Interviewer: Which surface of the target does this binder cover?

Designer: A hydrophobic patch where a helix meets neighbouring strands and loops, rimmed by charged side chains, on gamma-aminobutyric acid receptor-associated protein-like 2. The structures here are computed, and every effect on binding is a prediction from them rather than a measurement.

Interviewer: The target sequence is: GRTQVAGGGGPGAREPAHGQARPSVRCVSPTEHRCVESAKIRAKYPDRVPVIVEKVSGSQIVDIDKRKYLVPSDITVAQFMWIIRKRIQLPSEKAIFLFVDKTVPQSSLTMGQLYEKEKDEDGFLYVAYSGENTFGF

The starting design, a 68-residue helical minibinder, is: GEEEEREEQRYNMEFMREIFQDYRRELRRGASEEERREFREMFEQLLQMFVNRGELPESFLEEFLREQ

Co-folded model of the target and the binder:
Amino acid sequence: GRTQVAGGGGPGAREPAHGQARPSVRCVSPTEHRCVESAKIRAKYPDRVPVIVEKVSGSQIVDIDKRKYLVPSDITVAQFMWIIRKRIQLPSEKAIFLFVDKTVPQSSLTMGQLYEKEKDEDGFLYVAYSGENTFGF
Amino acid sequence: GEEEEREEQRYNMEFMREIFQDYRRELRRGASEEERREFREMFEQLLQMFVNRGELPESFLEEFLREQ
């Protein structure tokens, strides 16, 4: 899931070769920057996993105000979902669903187990949330 | 080493405090009795996990109990 990498802000040698967008292959991408960031985090905090939380596009649920989490590896997916609920102040009667790579993860996995299975190549685990039990478009 | 273990405890404390701060906001907005019970149960599960591993100082437990 790393298809949206934009070309980095390079020196003039990275002039756009396409009509409106810069070729991302020639410059430091946001993915490569996050690779360095995640490696530093993992080295300094080995019992924590770096997670990025995003709302599924088009979902009616409230936007989250904190997107980057350094999560203790021993908490479960269920516990992390509950943490997200509290962060967005979601009432108990409203549903929330978490997705990784468009799939609902097993709630009993620890976040460390989920991270090792599903981390992106940039070293972050990307978790999406929605108010609906389907991944949005 | 010993410094890294203290830093780990500090991070776990900060992690738990942030969750409790989110709960405090919920209380100020009028959390239901069911929501308060659910928070207590889940927060205690997280707390017990860290305590069982020796990853939270006893002073944090005292702080939490005082604020209840």

Binder Tyr11 lies against target Arg48 and Leu70, while binder Asp22 touches target Lys86 and Gln89 and salt-bridges Arg87. Does Tyr11 to Asp with Asp22 to Trp favour binding or disfavour it?

Designer: It strongly disfavours predicted binding. No reliable pose emerges, perhaps because aromatic packing and a charge pair disappear together.

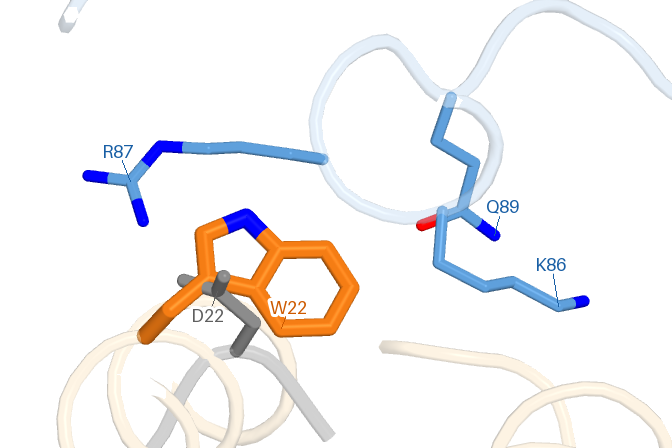
Asp22 to Trp, with the old side chain gray, the new one orange, and target Lys86, Arg87 and Gln89 blue. In every panel, a dashed line is a polar contact in that particular model; the discussion ignores those that don't recur across predictions.

Interviewer: Take Glu7 to Asp, Glu35 to Leu and Leu46 to Phe. The originals contact target Tyr45, Ser92, and Ile75 with Gln79, respectively. Is affinity enhanced over the running best?

Designer: No, predicted affinity is diminished. Binder Asp7 pairs with target Lys44 and Phe46 reaches target Ile83, but Leu35 settles against target Lys86, which loses its salt bridge to binder Glu26. That disturbance may outweigh the gains.

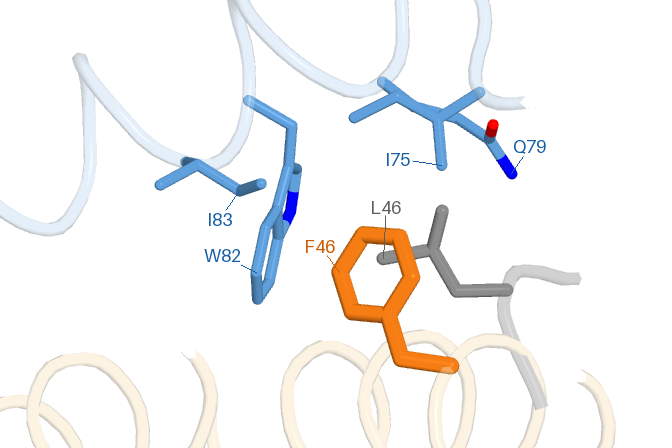
Leu46 to Phe, with target Ile75, Gln79, Trp82 and Ile83.

Interviewer: Summarise the binding consequence of Glu8 to Asp, near target Asp47, with Asp22 to Glu, at the bridge to target Arg87.

Designer: Greatly reduced binding is predicted, with no dependable pose. Both charges are preserved, so side-chain length probably matters at one or both sites.

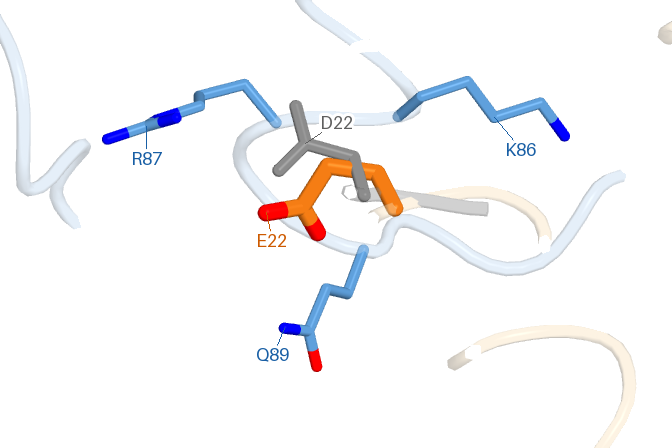
Asp22 to Glu, with target Lys86, Arg87 and Gln89.

Interviewer: Consider Glu8 to Val near target Asp47, Tyr11 to Gly against target Arg48 and Leu70, and Leu46 to Ile against target Ile75 and Gln79. Is binding favoured or disfavoured?

Designer: Favoured in the prediction, making this the running best. Val8 rests on target Asp47, Gly11 only grazes target Arg48, and Ile46 adds target Trp82. Relieved repulsion between acids and better hydrophobic packing may compensate for the missing ring.

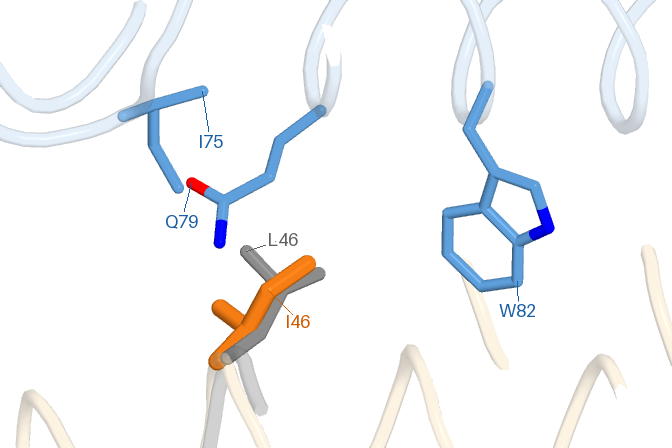
Leu46 to Ile, with target Ile75, Gln79 and Trp82.

Interviewer: Binder Glu41 has no lasting contact, and Arg53 salt-bridges target Asp74. Does Glu41 to Arg with Arg53 to Lys enhance affinity?

Designer: Yes, computed affinity is enhanced, and both mutations carry forward. Lys53 keeps the bridge and Arg41 stays off the target, so the contacts leave the gain unexplained.

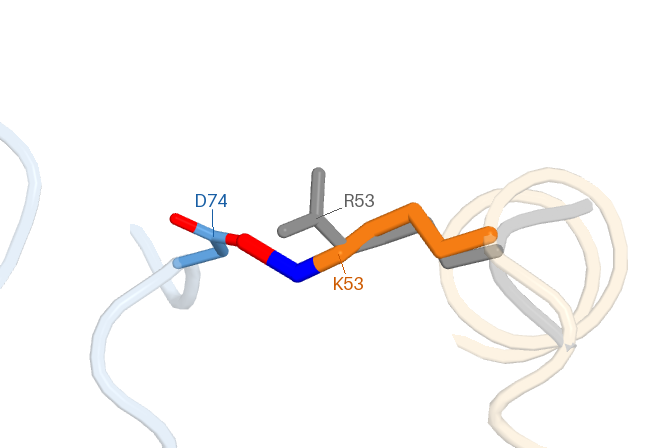
Arg53 to Lys, with target Asp74.

Interviewer: Binder Glu26 pairs with target Lys86, while Phe39 and Ile46 both touch target Trp82. Summarise the consequence of Glu26 to Leu, Phe39 to Ile and Ile46 to Met.

Designer: Sharply reduced binding is expected. The binder cannot be placed confidently, possibly because a salt bridge vanishes while nearby packing is reshaped.

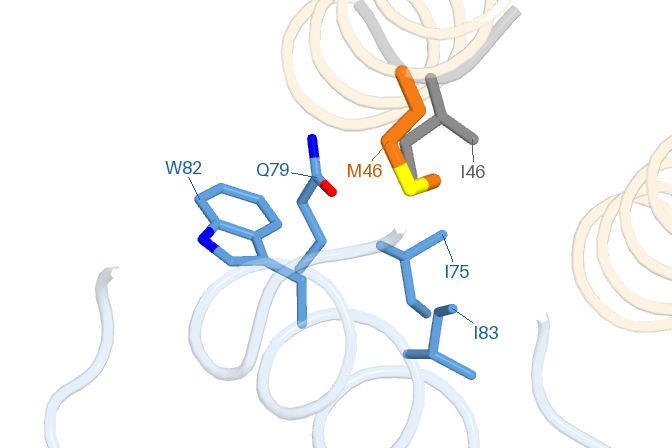
Ile46 to Met, with target Ile75, Gln79, Trp82 and Ile83.

Interviewer: Binder Arg10 and Glu14 lack steady contacts, whereas Phe15 sits on target Pro72, Ile75 and Ile83. Do Arg10 to Tyr, Glu14 to Gln and Phe15 to Val favour binding or disfavour it?

Designer: They heavily disfavour modelled binding. The binder shifts, leaving Val15 against target Arg87. Valine is probably too small to fill the ring's hydrophobic site.

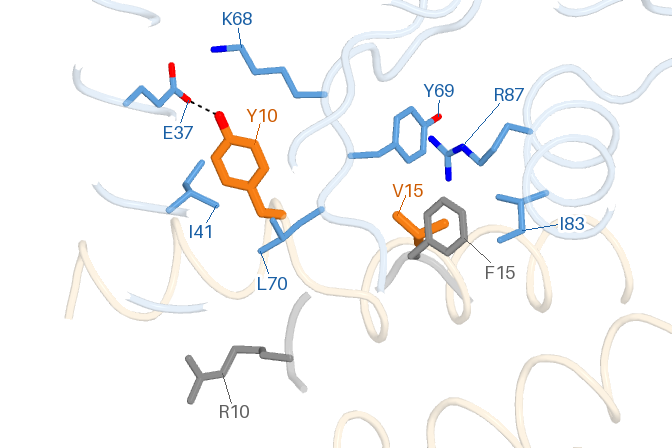
Phe15 to Val and Arg10 to Tyr, the old binder overlaid on the new pose, with target residues including Leu70, Ile83 and Arg87.

Interviewer: Binder Glu4 and Glu55 have no stable partners, and Phe43 brushes target Trp82. Do Glu4 to Arg, Phe43 to Met and Glu55 to Gln enhance affinity?

Designer: Yes, predicted affinity rises, and this becomes the running best. Arg4 meets target Pro46, Met43 packs against target Trp82, and Gln55 skims target Asp74. Flexible methionine may fit the indole better, though its contribution is not isolated.

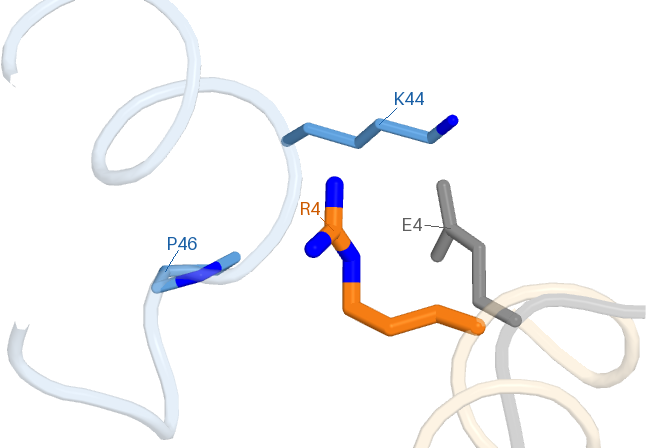
Glu4 to Arg, with target Lys44 and Pro46.

Interviewer: Binder Phe50 covers target Pro72 and Ile75, and Lys53 pairs with target Asp74. Summarise the consequence of Phe50 to Asp with Lys53 to Ser.

Designer: Much weaker predicted binding, without a trustworthy pose. Aspartate likely suits that nonpolar surface poorly, and serine cannot supply the salt bridge.

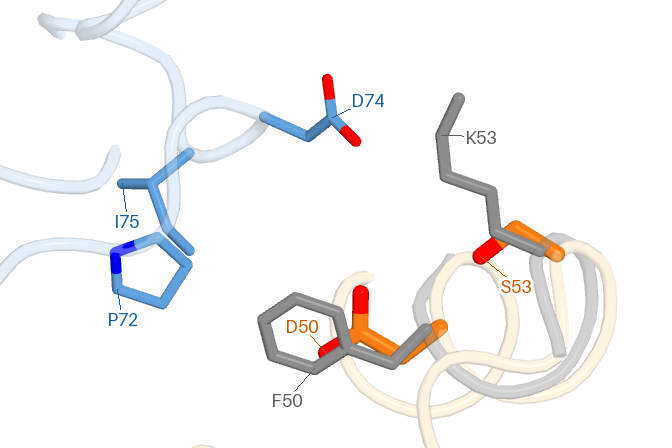
Phe50 to Asp and Lys53 to Ser, overlaid on the earlier pose, with target Pro72, Asp74 and Ile75.

Interviewer: Take Gly11 to Thr beside target Arg48, Arg25 to Gln near target Arg87, and Glu35 to Gln, where the acid hydrogen-bonds target Ser92. Is binding favoured or disfavoured?

Designer: Disfavoured, as modelled. Thr11 hydrogen-bonds target Arg48, but Gln35 nearly releases target Ser92, and binder Phe50 leaves target Ile75. Those losses may cost more than the new bonds return.

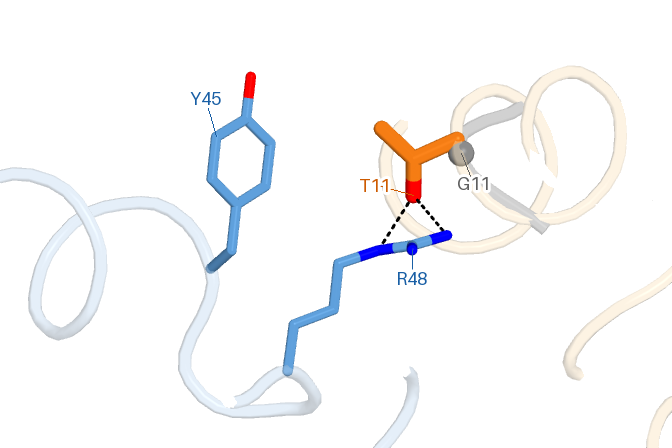
Gly11 to Thr, with target Tyr45 and Arg48.

Interviewer: Now combine Arg25 to Gln near target Arg87, Glu26 to Asp at the bridge to target Lys86, and Phe50 to Asp over target Pro72 and Ile75. Is affinity enhanced?

Designer: No, expected affinity is greatly diminished, and the pose is uncertain. A charge replacing the ring at binder position 50 is again a plausible cause.

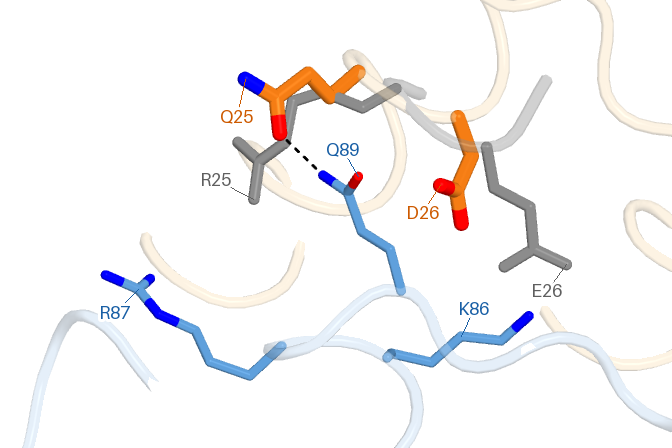
Glu26 to Asp and Arg25 to Gln, with target Lys86, Arg87 and Gln89.

Interviewer: Summarise the consequence of Phe15 to Trp, Met42 to Trp and Ile46 to Gln. Together the originals cover target Val71, Pro72, Ile75, Gln79, Trp82 and Ile83.

Designer: Severely reduced binding is predicted, with no convincing placement. Two bulky rings and a polar amide probably disrupt the close hydrophobic fit.

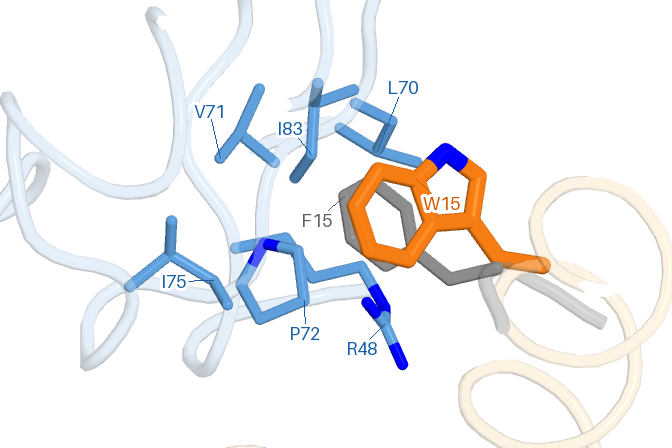
Phe15 to Trp, overlaid on the earlier pose, with target residues including Val71, Pro72, Ile75 and Ile83.

Interviewer: Binder Glu5 has no steady partner, Glu26 bridges to target Lys86, and Phe39 leans on target Trp82. Do Glu5 to Arg, Glu26 to Ala and Phe39 to Asp favour binding or disfavour it?

Designer: They favour predicted binding, and all three join the running best. Asp39 hydrogen-bonds target Trp82 and, along with binder Glu35, salt-bridges target Lys86. Ala26 keeps a backbone bond to target Gln89, while Arg5 stays free. The lysine seems better served by its new acidic partners.

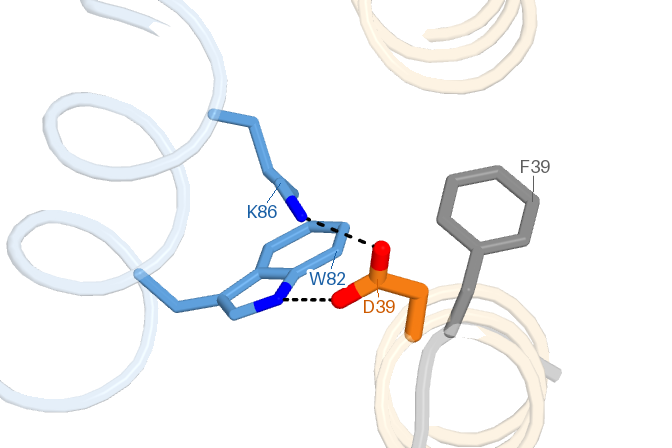
Phe39 to Asp, with target Trp82 and Lys86.

Interviewer: Binder Arg4 now only grazes the target around Pro46, while Ile19 and Ile46 both contact target Trp82. Do Arg4 to Ala, Ile19 to Leu and Ile46 to Met enhance affinity?

Designer: No, computed affinity is diminished. Leu19 keeps the same partners and Met46 adds target Ile83, but binder Phe15 loses target Ile75 and binder Gln45 loses its bond to target Gln79. The longer methionine may displace its neighbours.

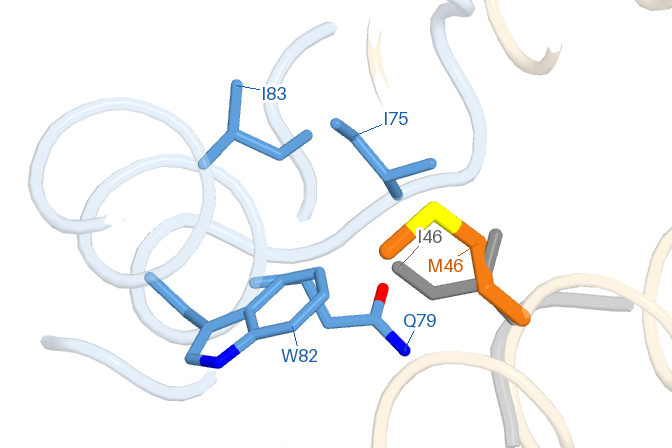
Ile46 to Met, with target Ile75, Gln79, Trp82 and Ile83.

Interviewer: Summarise the consequence of Phe15 to Tyr on target Pro72, Ile75 and Ile83, Arg25 to Leu on target Gln89, and Glu35 to Tyr at the bridge to target Lys86.

Designer: Greatly reduced binding in the model. Tyr15 lacks the contact with target Ile75, and Tyr35 offers target Lys86 a hydrogen bond without a charge. A hydroxyl in a nonpolar site and the lost bridge could both contribute.

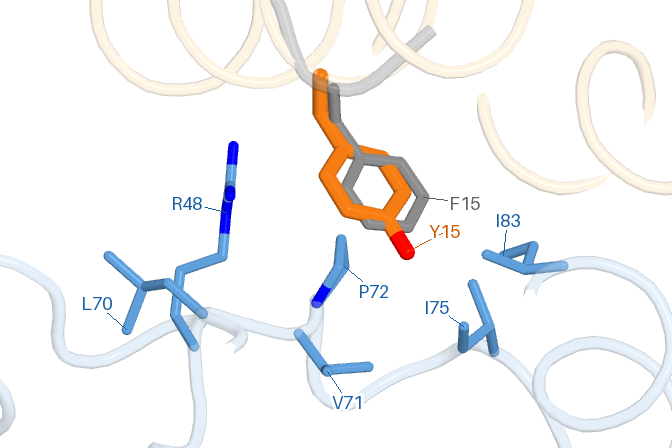
Phe15 to Tyr, with target residues including Pro72, Ile75 and Ile83.

Interviewer: Binder Arg29 hydrogen-bonds target Gln89, Asp39 holds target Trp82 and Lys86, and Met42 touches target Gln79 and Trp82. Do Arg29 to Gln, Asp39 to Trp and Met42 to Trp favour binding or disfavour it?

Designer: They strongly disfavour computed binding. Gln29 keeps its bond and both rings find packing, but the aspartate's polar bonds disappear and binder Ile19 loses target Trp82, which suggests crowding.

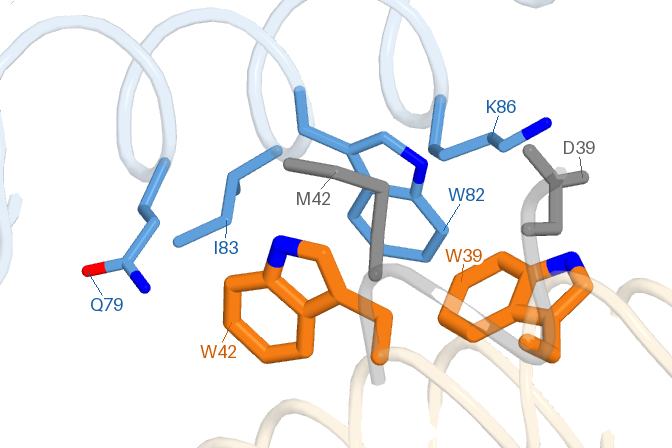
Met42 to Trp and Asp39 to Trp, with target Gln79, Trp82, Ile83 and Lys86.

Interviewer: Consider Arg4 to Phe near target Pro46, Val8 to His on target Asp47, and Glu35 to Trp at target Lys86 and Ser92. Is affinity enhanced?

Designer: No, predicted affinity falls steeply. His8 hydrogen-bonds target Asp47, but Phe4 finds no partner and Trp35 cannot salt-bridge target Lys86. Weaker engagement of that lysine may be partly responsible.

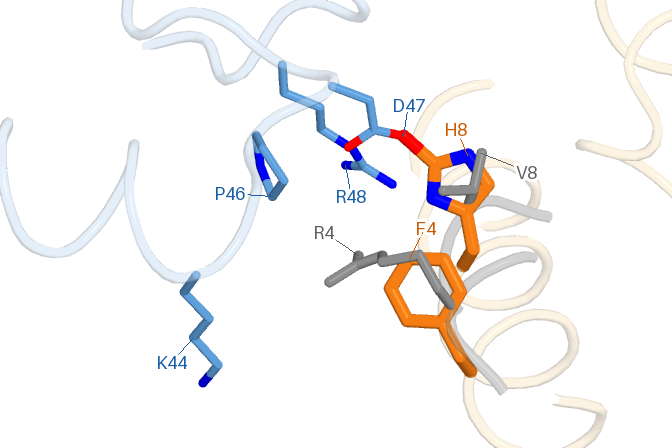
Val8 to His and Arg4 to Phe, with target Lys44, Pro46, Asp47 and Arg48.

Interviewer: Summarise the consequence of Gly11 to Glu beside target Arg48, Asp22 to His against target Lys86 and Arg87, and Met43 to Phe on target Trp82.

Designer: Much reduced binding is expected. His22 and Phe43 keep the same partners, while Glu11 meets target Tyr45 and binder Val8 loses target Asp47 and Arg48. Added bulk may lift that end of the helix, and histidine likely complements the basic rim less well.

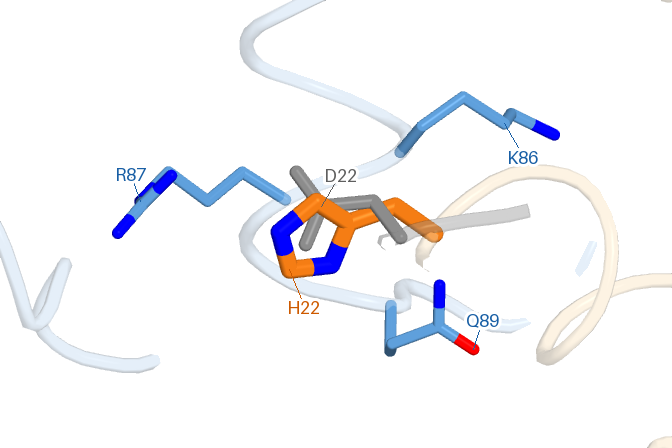
Asp22 to His, with target Lys86, Arg87 and Gln89.

Interviewer: Binder Asp22 and Ala26 make backbone bonds with target Gln89, and Met42 touches target Gln79 and Trp82. Do Asp22 to Pro, Ala26 to Leu and Met42 to Gln favour binding or disfavour it?

Designer: They greatly disfavour predicted binding. The pose moves, Pro22 loses steady contact, Leu26 scarcely reaches target Gln89, and Gln42 retains only target Trp82. Proline probably distorts the helix.

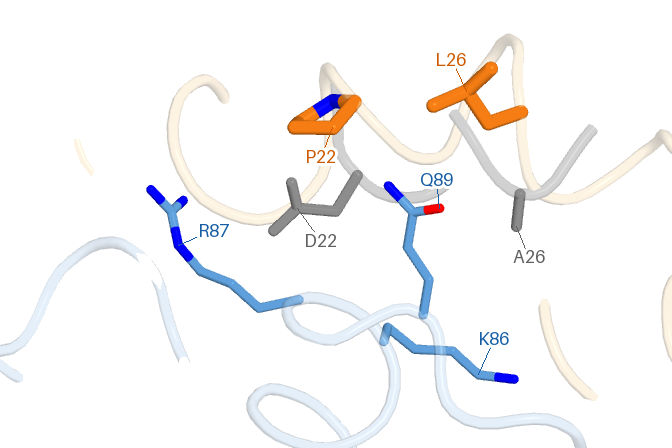
Asp22 to Pro and Ala26 to Leu, with target Lys86, Arg87 and Gln89.

Interviewer: Which design is best overall?

Designer: The one carrying Arg4, Arg5, Val8, Gly11, Ala26, Asp39, Arg41, Met43, Ile46, Lys53 and Gln55. Its interface is confidently modelled, and its predicted binding is far better than the starting design's.

Its sequence is: GEERRREVQRGNMEFMREIFQDYRRALRRGASEEERREDRRMMEQILQMFVNKGQLPESFLEEFLREQ

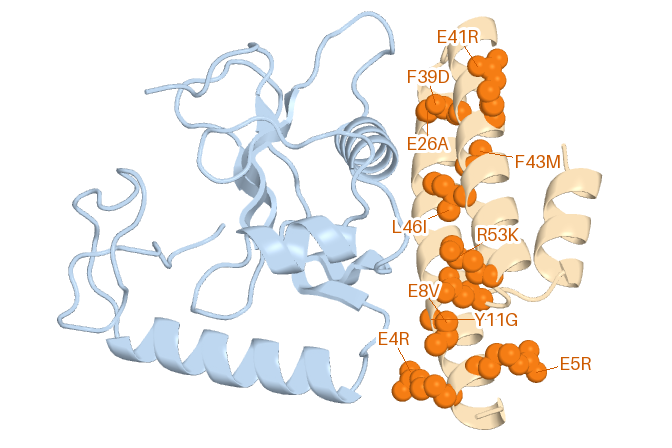
The whole final complex, target pale blue and binder pale orange, with side chains that differ from the start as orange spheres.

Interviewer: What does this target want from a binder?

Designer: The mutations come in groups, so individual preferences are inferences. The predictions favour a closely fitted hydrophobic centre: binder Phe15 and Phe50 over target Pro72 and Ile75, and binder Ile19, Met42, Met43 and Ile46 around target Trp82.

At the rim, they favour acidic binder Asp22, Glu35 and Asp39 by the target's basic Lys86 and Arg87, with binder Lys53 and Gln55 by target Asp74. Small, uncharged binder Val8 and Gly11 suit the edge at target Asp47 and Arg48.

On the binder, they argue against resizing Phe15, crowding position 42 with tryptophan, putting polar or charged side chains at 46 or 50, and replacing Asp22 or Glu35, even with close chemical relatives.